# Redesigning a minibinder against the toxin RelE

The target was the addiction module toxin RelE from Bacteroidota.

Target sequence: MSYKIETIPVFDKQVKKLSKKHTSFKDDLTELALSLNEVPTQGIPLGNDCYKIRMAITSKGKGKSKGARLITHIYFSGEIIYMLYVFDKSEIENISPKKIKELLSYISR

Starting minibinder: MKKKKEKGKEKEKEKEKARALLVIADIYLNIYKDDVYDKGGGGSEEAVKELKKLKKELEEILKQ

Computed backbone of the complex, before any changes:
Amino acid sequence: MSYKIETIPVFDKQVKKLSKKHTSFKDDLTELALSLNEVPTQGIPLGNDCYKIRMAITSKGKGKSKGARLITHIYFSGEIIYMLYVFDKSEIENISPKKIKELLSYISR
Amino acid sequence: MKKKKEKGKEKEKEKEKARALLVIADIYLNIYKDDVYDKGGGGSEEAVKELKKLKKELEEILKQ
């Protein structure tokens, strides 16, 4: 059984930003996407079927705790993993419930 | 019997990987197309060509 991965425009904009700053980011994101194929529900639950996943930014050389955070929403009935947002932990400490609600409003279902 | 089942499972895993890689390729294809438009430039055009080729190869895997 495999979940389909989808993104929203806000996520794609963050990927562009982080990719310009961190040379490893494309490879790091690819590794995480492949991991989500195997384990769709990863990370700390945030409510609303959203999860916060720790992700290394390999070119920083500091491991997952000092890397990025990726926010997913799992649509279990449709077997879809939405990648909602990604941010560098050193730039943003955490993501607010208000921001999560905003991100969810971009999902068309 | 067992060898045939393992080959089928391996092919299914290859397709799952291809689907995830297509998502990544589409994101970066859009990023690099934007750079070509804004910058008029060189390296991003090469990256777009390489990603289009990769995307085509991944789509062929999914047709198996």

All structures and binding effects described here were predicted by computer, not measured.

## 1. Lys13Tyr

Lys13, in the binder's first helix, formed a salt bridge with target Glu38. Replacing it with tyrosine was predicted to be neutral, so the starting design remained the current lead. Tyr13 lay against Glu38 and hydrogen-bonded to it, which may have compensated for the lost charge pair.

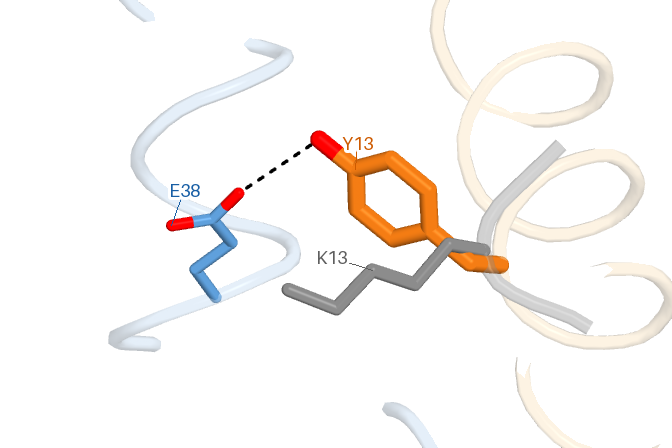
Lys13Tyr beside target Glu38, with the old side chain in gray, the new one in orange and the target in blue. Dashes in these pictures mark polar contacts in a single prediction; the text follows the consensus of the predictions, so the two can differ.

## 2. Glu12Asp, Lys17Glu, Ile31Arg, Asp35Gly

Binder Glu12 grazed target Met1, Lys17 rested on target Leu34, Ile31 covered target Val15 and Lys16, and Asp35 formed a salt bridge with that lysine. Predicted binding was far weaker with the four substitutions, and they were dropped.

No reliable complex emerged. Electrostatics could have contributed, since the mutant put a positive charge near target Lys16 while removing its acidic partner. Glycine also tends to destabilize helices.

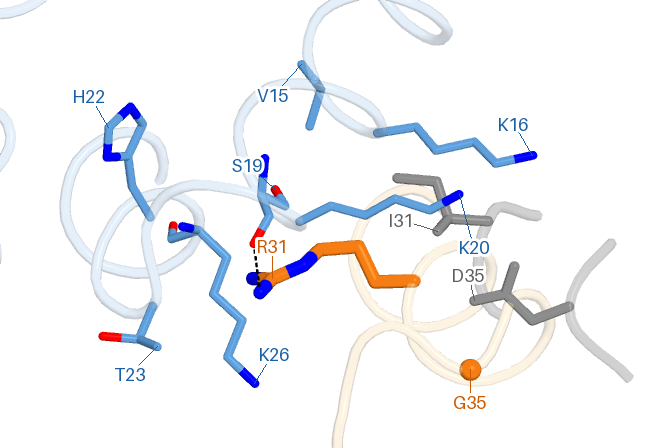
Ile31Arg and Asp35Gly, with target Val15, Lys16, Ser19 and Lys20.

## 3. Arg19His

Binder Arg19 only brushed target Ser2. Histidine here was predicted to be harmless, but did not displace the current lead. It met target Lys4 and hydrogen-bonded to the backbone of target Ile5, so extra contacts alone were not enough to improve the design.

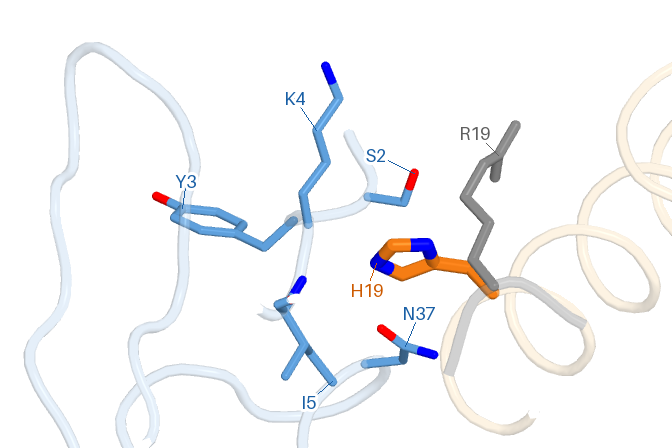
Arg19His near target Ser2, Lys4 and Ile5.

## 4. Leu21Ile, Val23Ile, Ile27Leu, Tyr28Phe

Binder Leu21 touched target Leu34, and Val23 touched target Ile5. Ile27 sat among target Thr7, Phe11, Asp12 and Val15, while Tyr28 lay against target Val15, Ser19 and Lys26, hydrogen-bonding to the serine. The combination gave a predicted loss and was set aside.

The binder shifted. Ile21 had no stable partner, Ile23 moved to target Asn37, Leu27 to target Leu29, and Phe28 to target Lys26 and Leu29. Binder Glu16 and Lys17 lost contacts, although Ile24 and Ile31 found new ones. Even conservative substitutions alter branching and bulk, which probably changed how the helix seated.

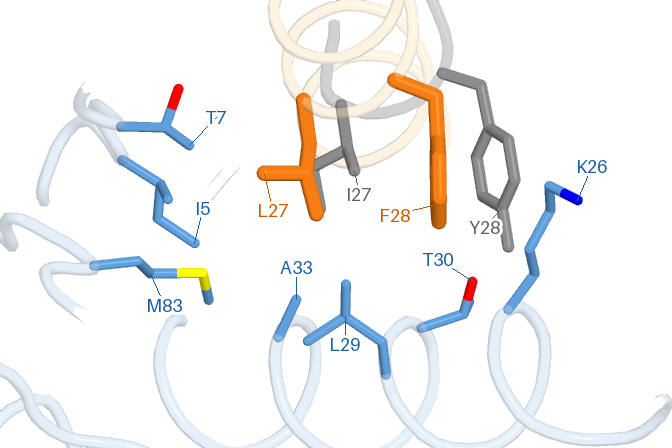
Tyr28Phe and Ile27Leu near target Lys26 and Leu29, with the old binder superimposed on the new pose.

## 5. Tyr28Phe

This substitution removed only the hydroxyl of binder Tyr28, the residue that hydrogen-bonded to target Ser19. It was predicted to be beneficial, and the mutant became the current lead.

Phe28 still lay against target Val15, Ser19 and Lys26. Elsewhere, binder Glu16 traded its hydrogen bond to target Asn37 for one to target Ser2, and Ala20 left target Ala33. The ring was apparently the useful part: a hydroxyl must shed water to enter an interface, and its hydrogen bond may not repay that cost.

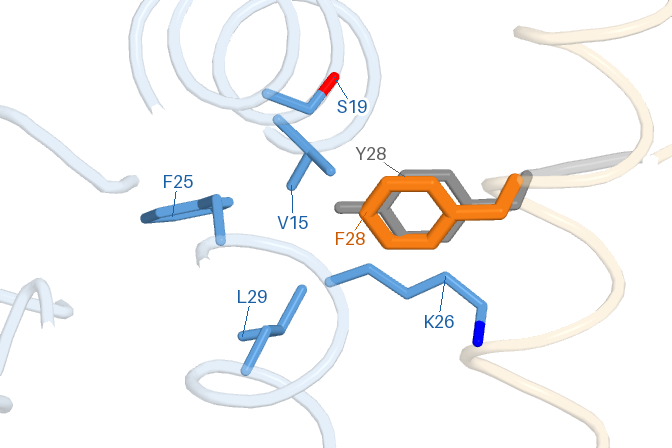
Tyr28Phe among target Val15, Ser19, Phe25, Lys26 and Leu29.

## 6. Lys13Tyr, Lys17Val, Ile31Thr, Asp34Trp

In the current lead, Lys13 skimmed target Glu38, Lys17 touched target Leu34, Ile31 covered target Val15 and Lys16, and Asp34 formed a salt bridge with that lysine. The mutant showed a large predicted loss and was discarded.

It could not be placed on RelE with confidence. Since Lys13Tyr alone had been tolerated, suspicion fell on the other three, which removed a charge pair and introduced two residues that form helices relatively poorly.

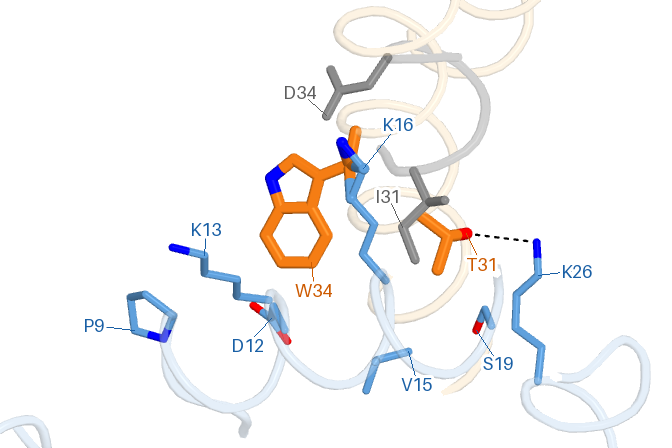
Ile31Thr and Asp34Trp, with target Asp12, Val15 and Lys16.

## 7. Ala20Thr, Glu60Ala

Binder Ala20 touched target Asn37, whereas Glu60, on the second helix, had no lasting contact with RelE. Predicted binding was stronger, and both substitutions were carried forward.

Thr20 reached target Ile5, Ala33 and Leu34 and hydrogen-bonded to target Asn37. Binder Glu16 also settled against Asn37, losing its hydrogen bond to target Ser2. Threonine offers a methyl to nonpolar neighbours and a hydroxyl to an amide, making it the likelier contributor, although it was not tested alone.

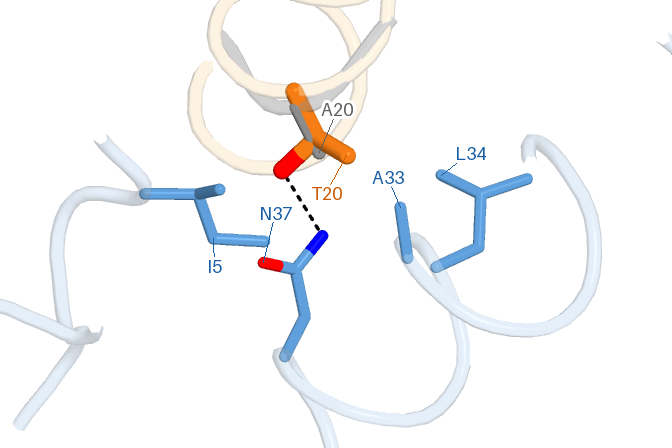
Ala20Thr among target Ile5, Ala33, Leu34 and Asn37.

## 8. Glu16Leu, Ile24Val, Ile31Glu, Asp35Glu

Binder Glu16 contacted target Ser2 and Asn37, Ile24 target Leu29 and Ala33, and Ile31 target Val15 and Lys16. Asp35 now formed a salt bridge with target Lys20. The set was predicted to be neutral and was not kept.

Leu16 retained both partners, but Val24 and Glu35 made only glancing contacts, and Phe28 left target Ser19. Glu31 stayed on target Lys16 and formed a salt bridge with target Lys26, which binder Tyr32 also reached, while Arg19 met target Lys4. These additions may have offset the looser packing.

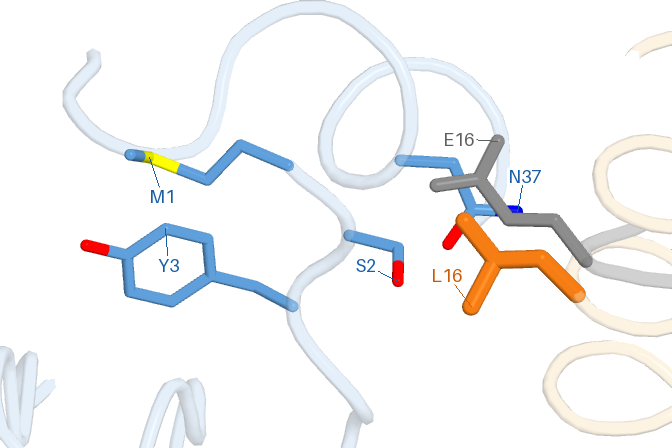
Glu16Leu near target Met1, Ser2, Tyr3 and Asn37.

## 9. Lys13Leu, Glu16Thr, Arg19Met, Ile31Leu

Binder Lys13 was paired with target Glu38, Glu16 touched target Ser2 and Asn37, Arg19 grazed that serine, and Ile31 covered target Val15 and Lys16. These substitutions were predicted to be harmful, leaving the current lead in place.

Leu13 and Met19 found no consistent partners, and Thr16 kept only Asn37. Leu31 touched target Lys16 and Lys20 but not Val15. Binder Lys17 took over the Glu38 salt bridge, yet Val23 lost target Ile5 and Ile24 lost target Ala33. The thinner hydrophobic packing plausibly explained the result.

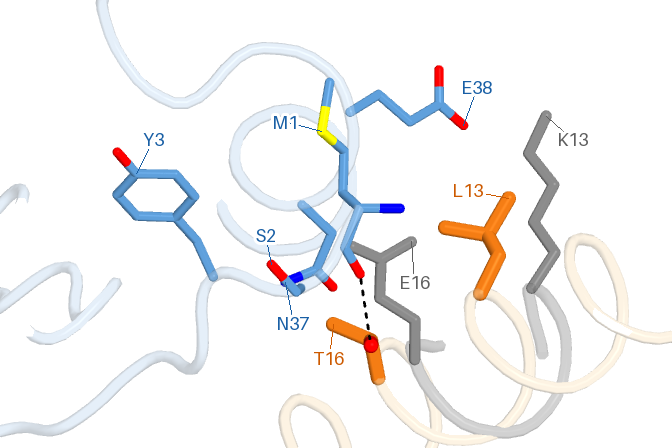
Glu16Thr and Lys13Leu, with target Ser2, Asn37 and Glu38.

## 10. Glu16Ala

Alanine trimmed away most of binder Glu16, which rested on target Ser2 and Asn37. Predicted binding was about the same, and the current lead stood. Ala16 hardly reached either residue, suggesting that the carboxylate contributed little overall.

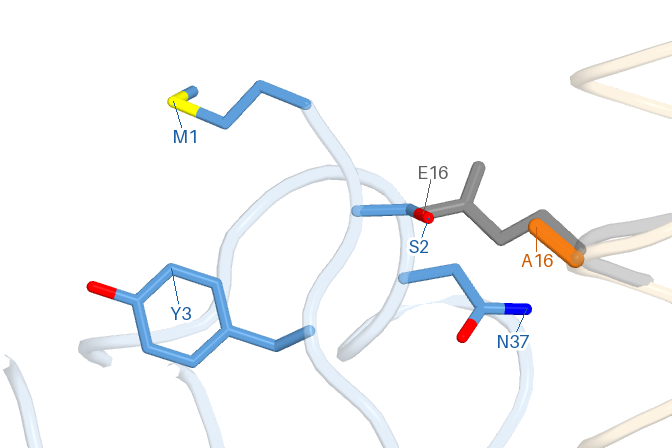
Glu16Ala beside target Ser2 and Asn37.

## 11. Glu16Arg, Lys17Arg, Leu21Asp, Ile31Met

Binder Lys17 and Leu21 both leaned on target Leu34, with Glu16 on target Ser2 and Asn37 and Ile31 on target Val15 and Lys16. The mutant was predicted to be strongly deleterious and was dropped.

Its binding arrangement was too uncertain to read. Asp21 was one suspect, because a short, charged side chain covers a leucine poorly and is unfavorable mid-helix, but any of the four could have contributed.

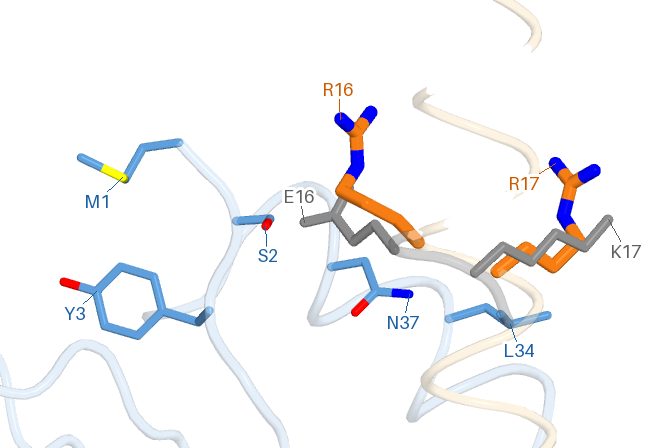
Glu16Arg and Lys17Arg, with target Ser2, Leu34 and Asn37.

## 12. Lys17Ile

Binder Lys17 lay against target Leu34. Isoleucine was predicted to be neutral and was not adopted. It only skimmed target Leu34 and Asn37, so its added hydrophobicity perhaps went unused for lack of lysine's reach.

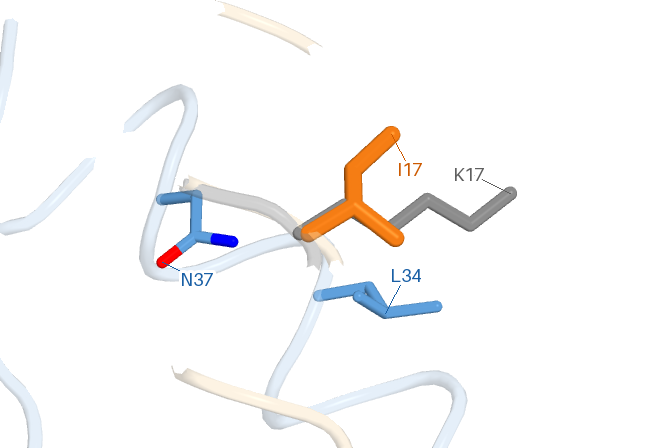
Lys17Ile next to target Leu34 and Asn37.

## 13. Lys13Arg, Ile24His

Binder Lys13 formed a salt bridge with target Glu38, and Ile24 nestled against target Leu29 and Ala33. A large predicted loss followed, and neither substitution was kept.

There was no trustworthy model of this complex. Arginine preserved the charge at a tolerant position, so the likelier problem was histidine's polar, rigid ring facing an aliphatic patch.

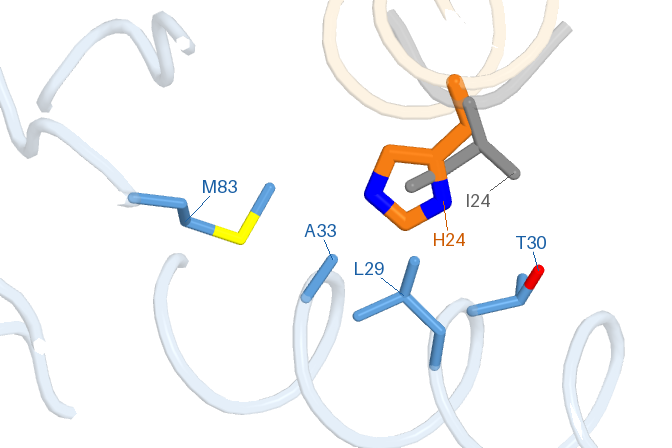
Ile24His near target Leu29, Thr30, Ala33 and Met83, with the mutant superimposed on the earlier design's pose.

## 14. Ile27Ser, Phe28Leu

Binder Ile27 contacted target Phe11, Asp12 and Val15, and Phe28 contacted target Val15, Ser19 and Lys26. Predicted binding was much weaker, so the current lead was retained.

The mutant had no well-defined position on RelE. Both substitutions removed nonpolar surface around target Val15, which probably undermined a central anchor, though their effects could not be separated.

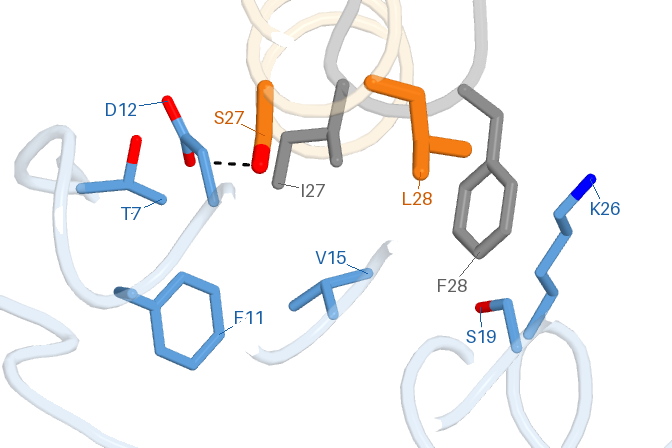
Ile27Ser and Phe28Leu, with target Phe11, Asp12, Val15, Ser19 and Lys26.

## 15. Glu16Gln

Glutamine removed the charge of binder Glu16, next to target Ser2 and Asn37, while keeping its shape. The substitution was predicted to be harmless but was not carried forward. Gln16 held both contacts and added a hydrogen bond to the backbone of target Tyr3, which may have been worth little in competition with water.

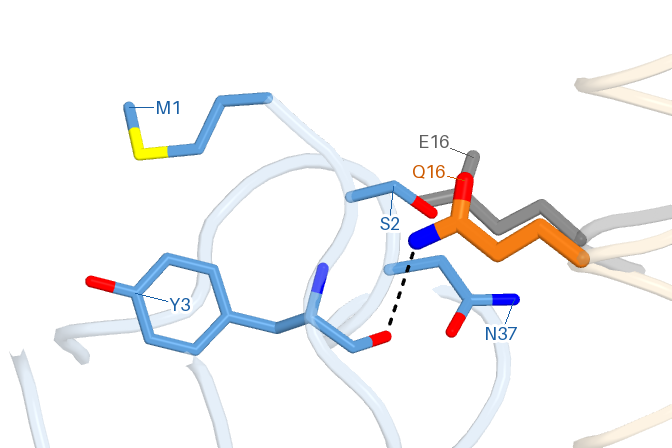
Glu16Gln beside target Ser2, Tyr3 and Asn37.

## 16. Asp26Asn, Glu46Lys

Neither Asp26 on the binder's first helix nor Glu46 on its second consistently touched RelE. Predicted binding was essentially unchanged, as was the current lead. The replacements also stayed out of contact, presumably why the shift in charge mattered so little.

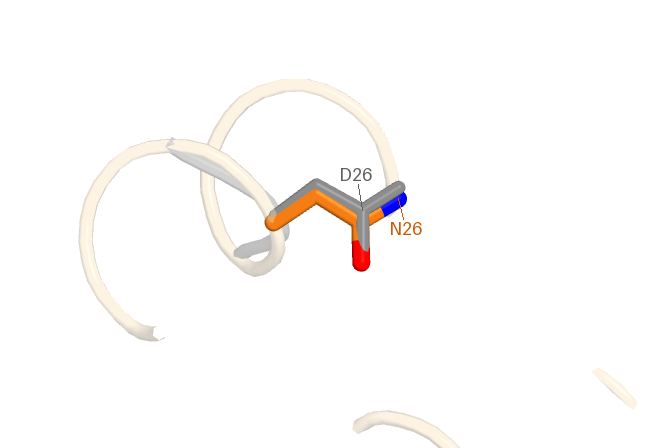
Asp26Asn, with no target residue near enough to be drawn.

## 17. Ile24Val, Ile27Thr

Binder Ile24 sat on target Leu29 and Ala33, and Ile27 on target Phe11, Asp12 and Val15. Shortening both was predicted to be deleterious, and the isoleucines stayed.

Val24 touched target Thr30 instead, while Thr27 kept only Val15. Ile24Val had appeared in the neutral eighth mutant, which pointed toward the smaller, more polar Thr27, although other substitutions there might have masked a cost of valine.

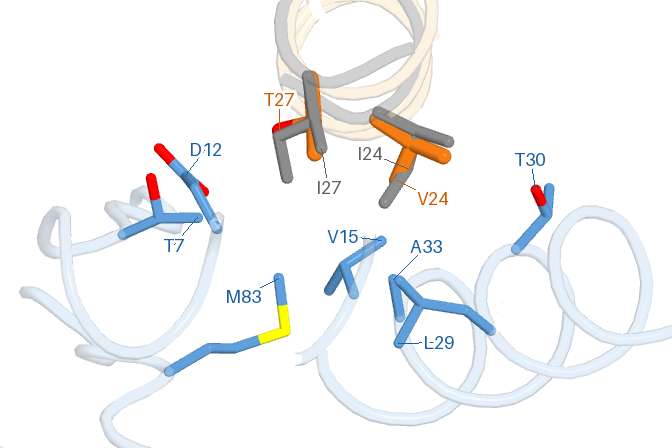
Ile27Thr and Ile24Val, with target Asp12, Val15, Leu29, Thr30 and Ala33.

## 18. Val23Lys, Phe28Glu

Binder Val23 rested on target Ile5, and Phe28 on target Val15, Ser19 and Lys26. Charging both positions was predicted to be very harmful, and the mutant was rejected.

Lys23 formed a salt bridge with target Glu6 and touched target Thr7. Glu28 hydrogen-bonded to Ser19 and remained against Lys26. However, binder Ile31 lost target Val15, and Ile24 slid from target Ala33 to Thr30. The new polar interactions apparently could not replace the hydrophobic burial.

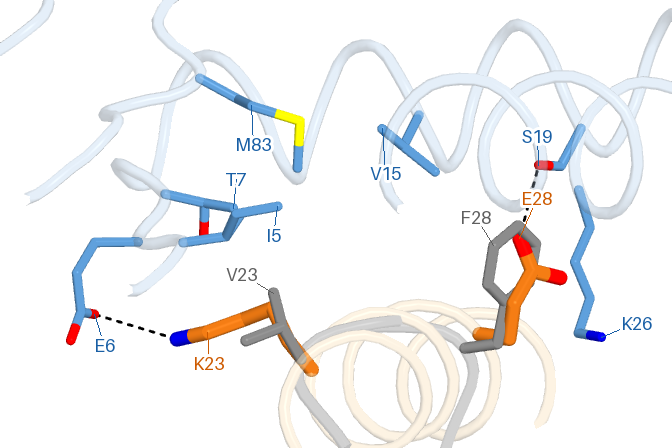
Phe28Glu and Val23Lys, with target Ile5, Glu6, Thr7, Val15, Ser19 and Lys26.

## 19. Glu16Leu, Leu21Lys, Asn30Gly, Tyr37Arg

Binder Glu16 touched target Ser2 and Asn37, and Leu21 touched target Leu34. Binder Asn30 and Tyr37 had no persistent target partners. Together the substitutions gave a predicted gain, making this the current lead.

Leu16 kept both contacts and added target Lys4, which binder Arg19 also reached. Lys21 still lay on Leu34, presumably through its methylene groups, while Gly30 and Arg37 remained out of contact. Packing around Lys4 may have helped, but Glu16Leu had also been part of a neutral mutant, so no single substitution could take the credit.

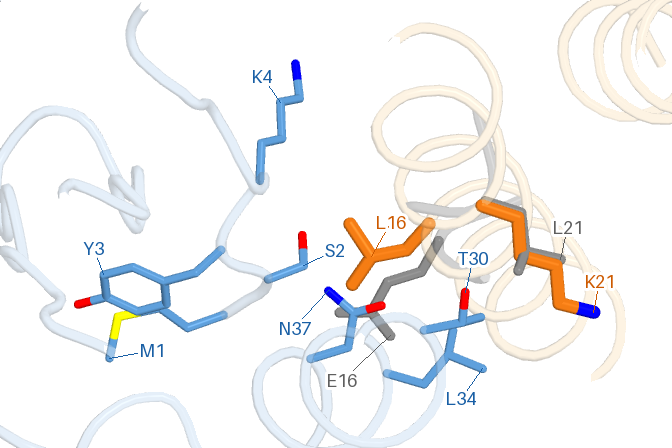
Glu16Leu and Leu21Lys, with target Ser2, Lys4, Leu34 and Asn37.

## The final design and what RelE wants

Mutant 19 was the best overall, with far stronger predicted binding than the starting design and a confidently modelled interface. It carried Glu16Leu, Ala20Thr, Leu21Lys, Tyr28Phe, Asn30Gly, Tyr37Arg and Glu60Ala.

Final sequence: MKKKKEKGKEKEKEKLKARTKLVIADIFLGIYKDDVRDKGGGGSEEAVKELKKLKKELEAILKQ

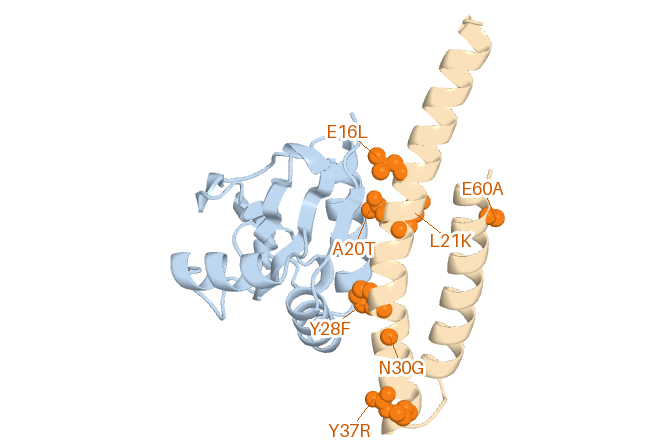
The final complex, with RelE in pale blue, the binder in pale orange and side chains that differ from the start as orange spheres.

The predictions favor a helix with a continuous hydrophobic face: Val23 on target Ile5, Ile24 on target Leu29 and Ala33, and Ile27, Phe28 and Ile31 around target Val15. At binder position 28, phenylalanine is preferred to tyrosine. Position 20 appears to suit threonine, which can pack while hydrogen-bonding to target Asn37.

The edges look more permissive. Binder position 16 accepts varied side chains, and long ones at 17 and 21 can cover target Leu34 even with charged tips. In the final model, salt bridges from Arg19 to target Glu6 and from Asp34 to target Lys16 flank the hydrophobic face.

The predictions argue against shrinking that face or making it polar at binder positions 23, 24, 27 and 28, and for caution at 31 and with aspartate at 21, although this evidence came from combined substitutions. Above all, they favor keeping close hydrophobic packing over trading it for extra hydrogen bonds or salt bridges.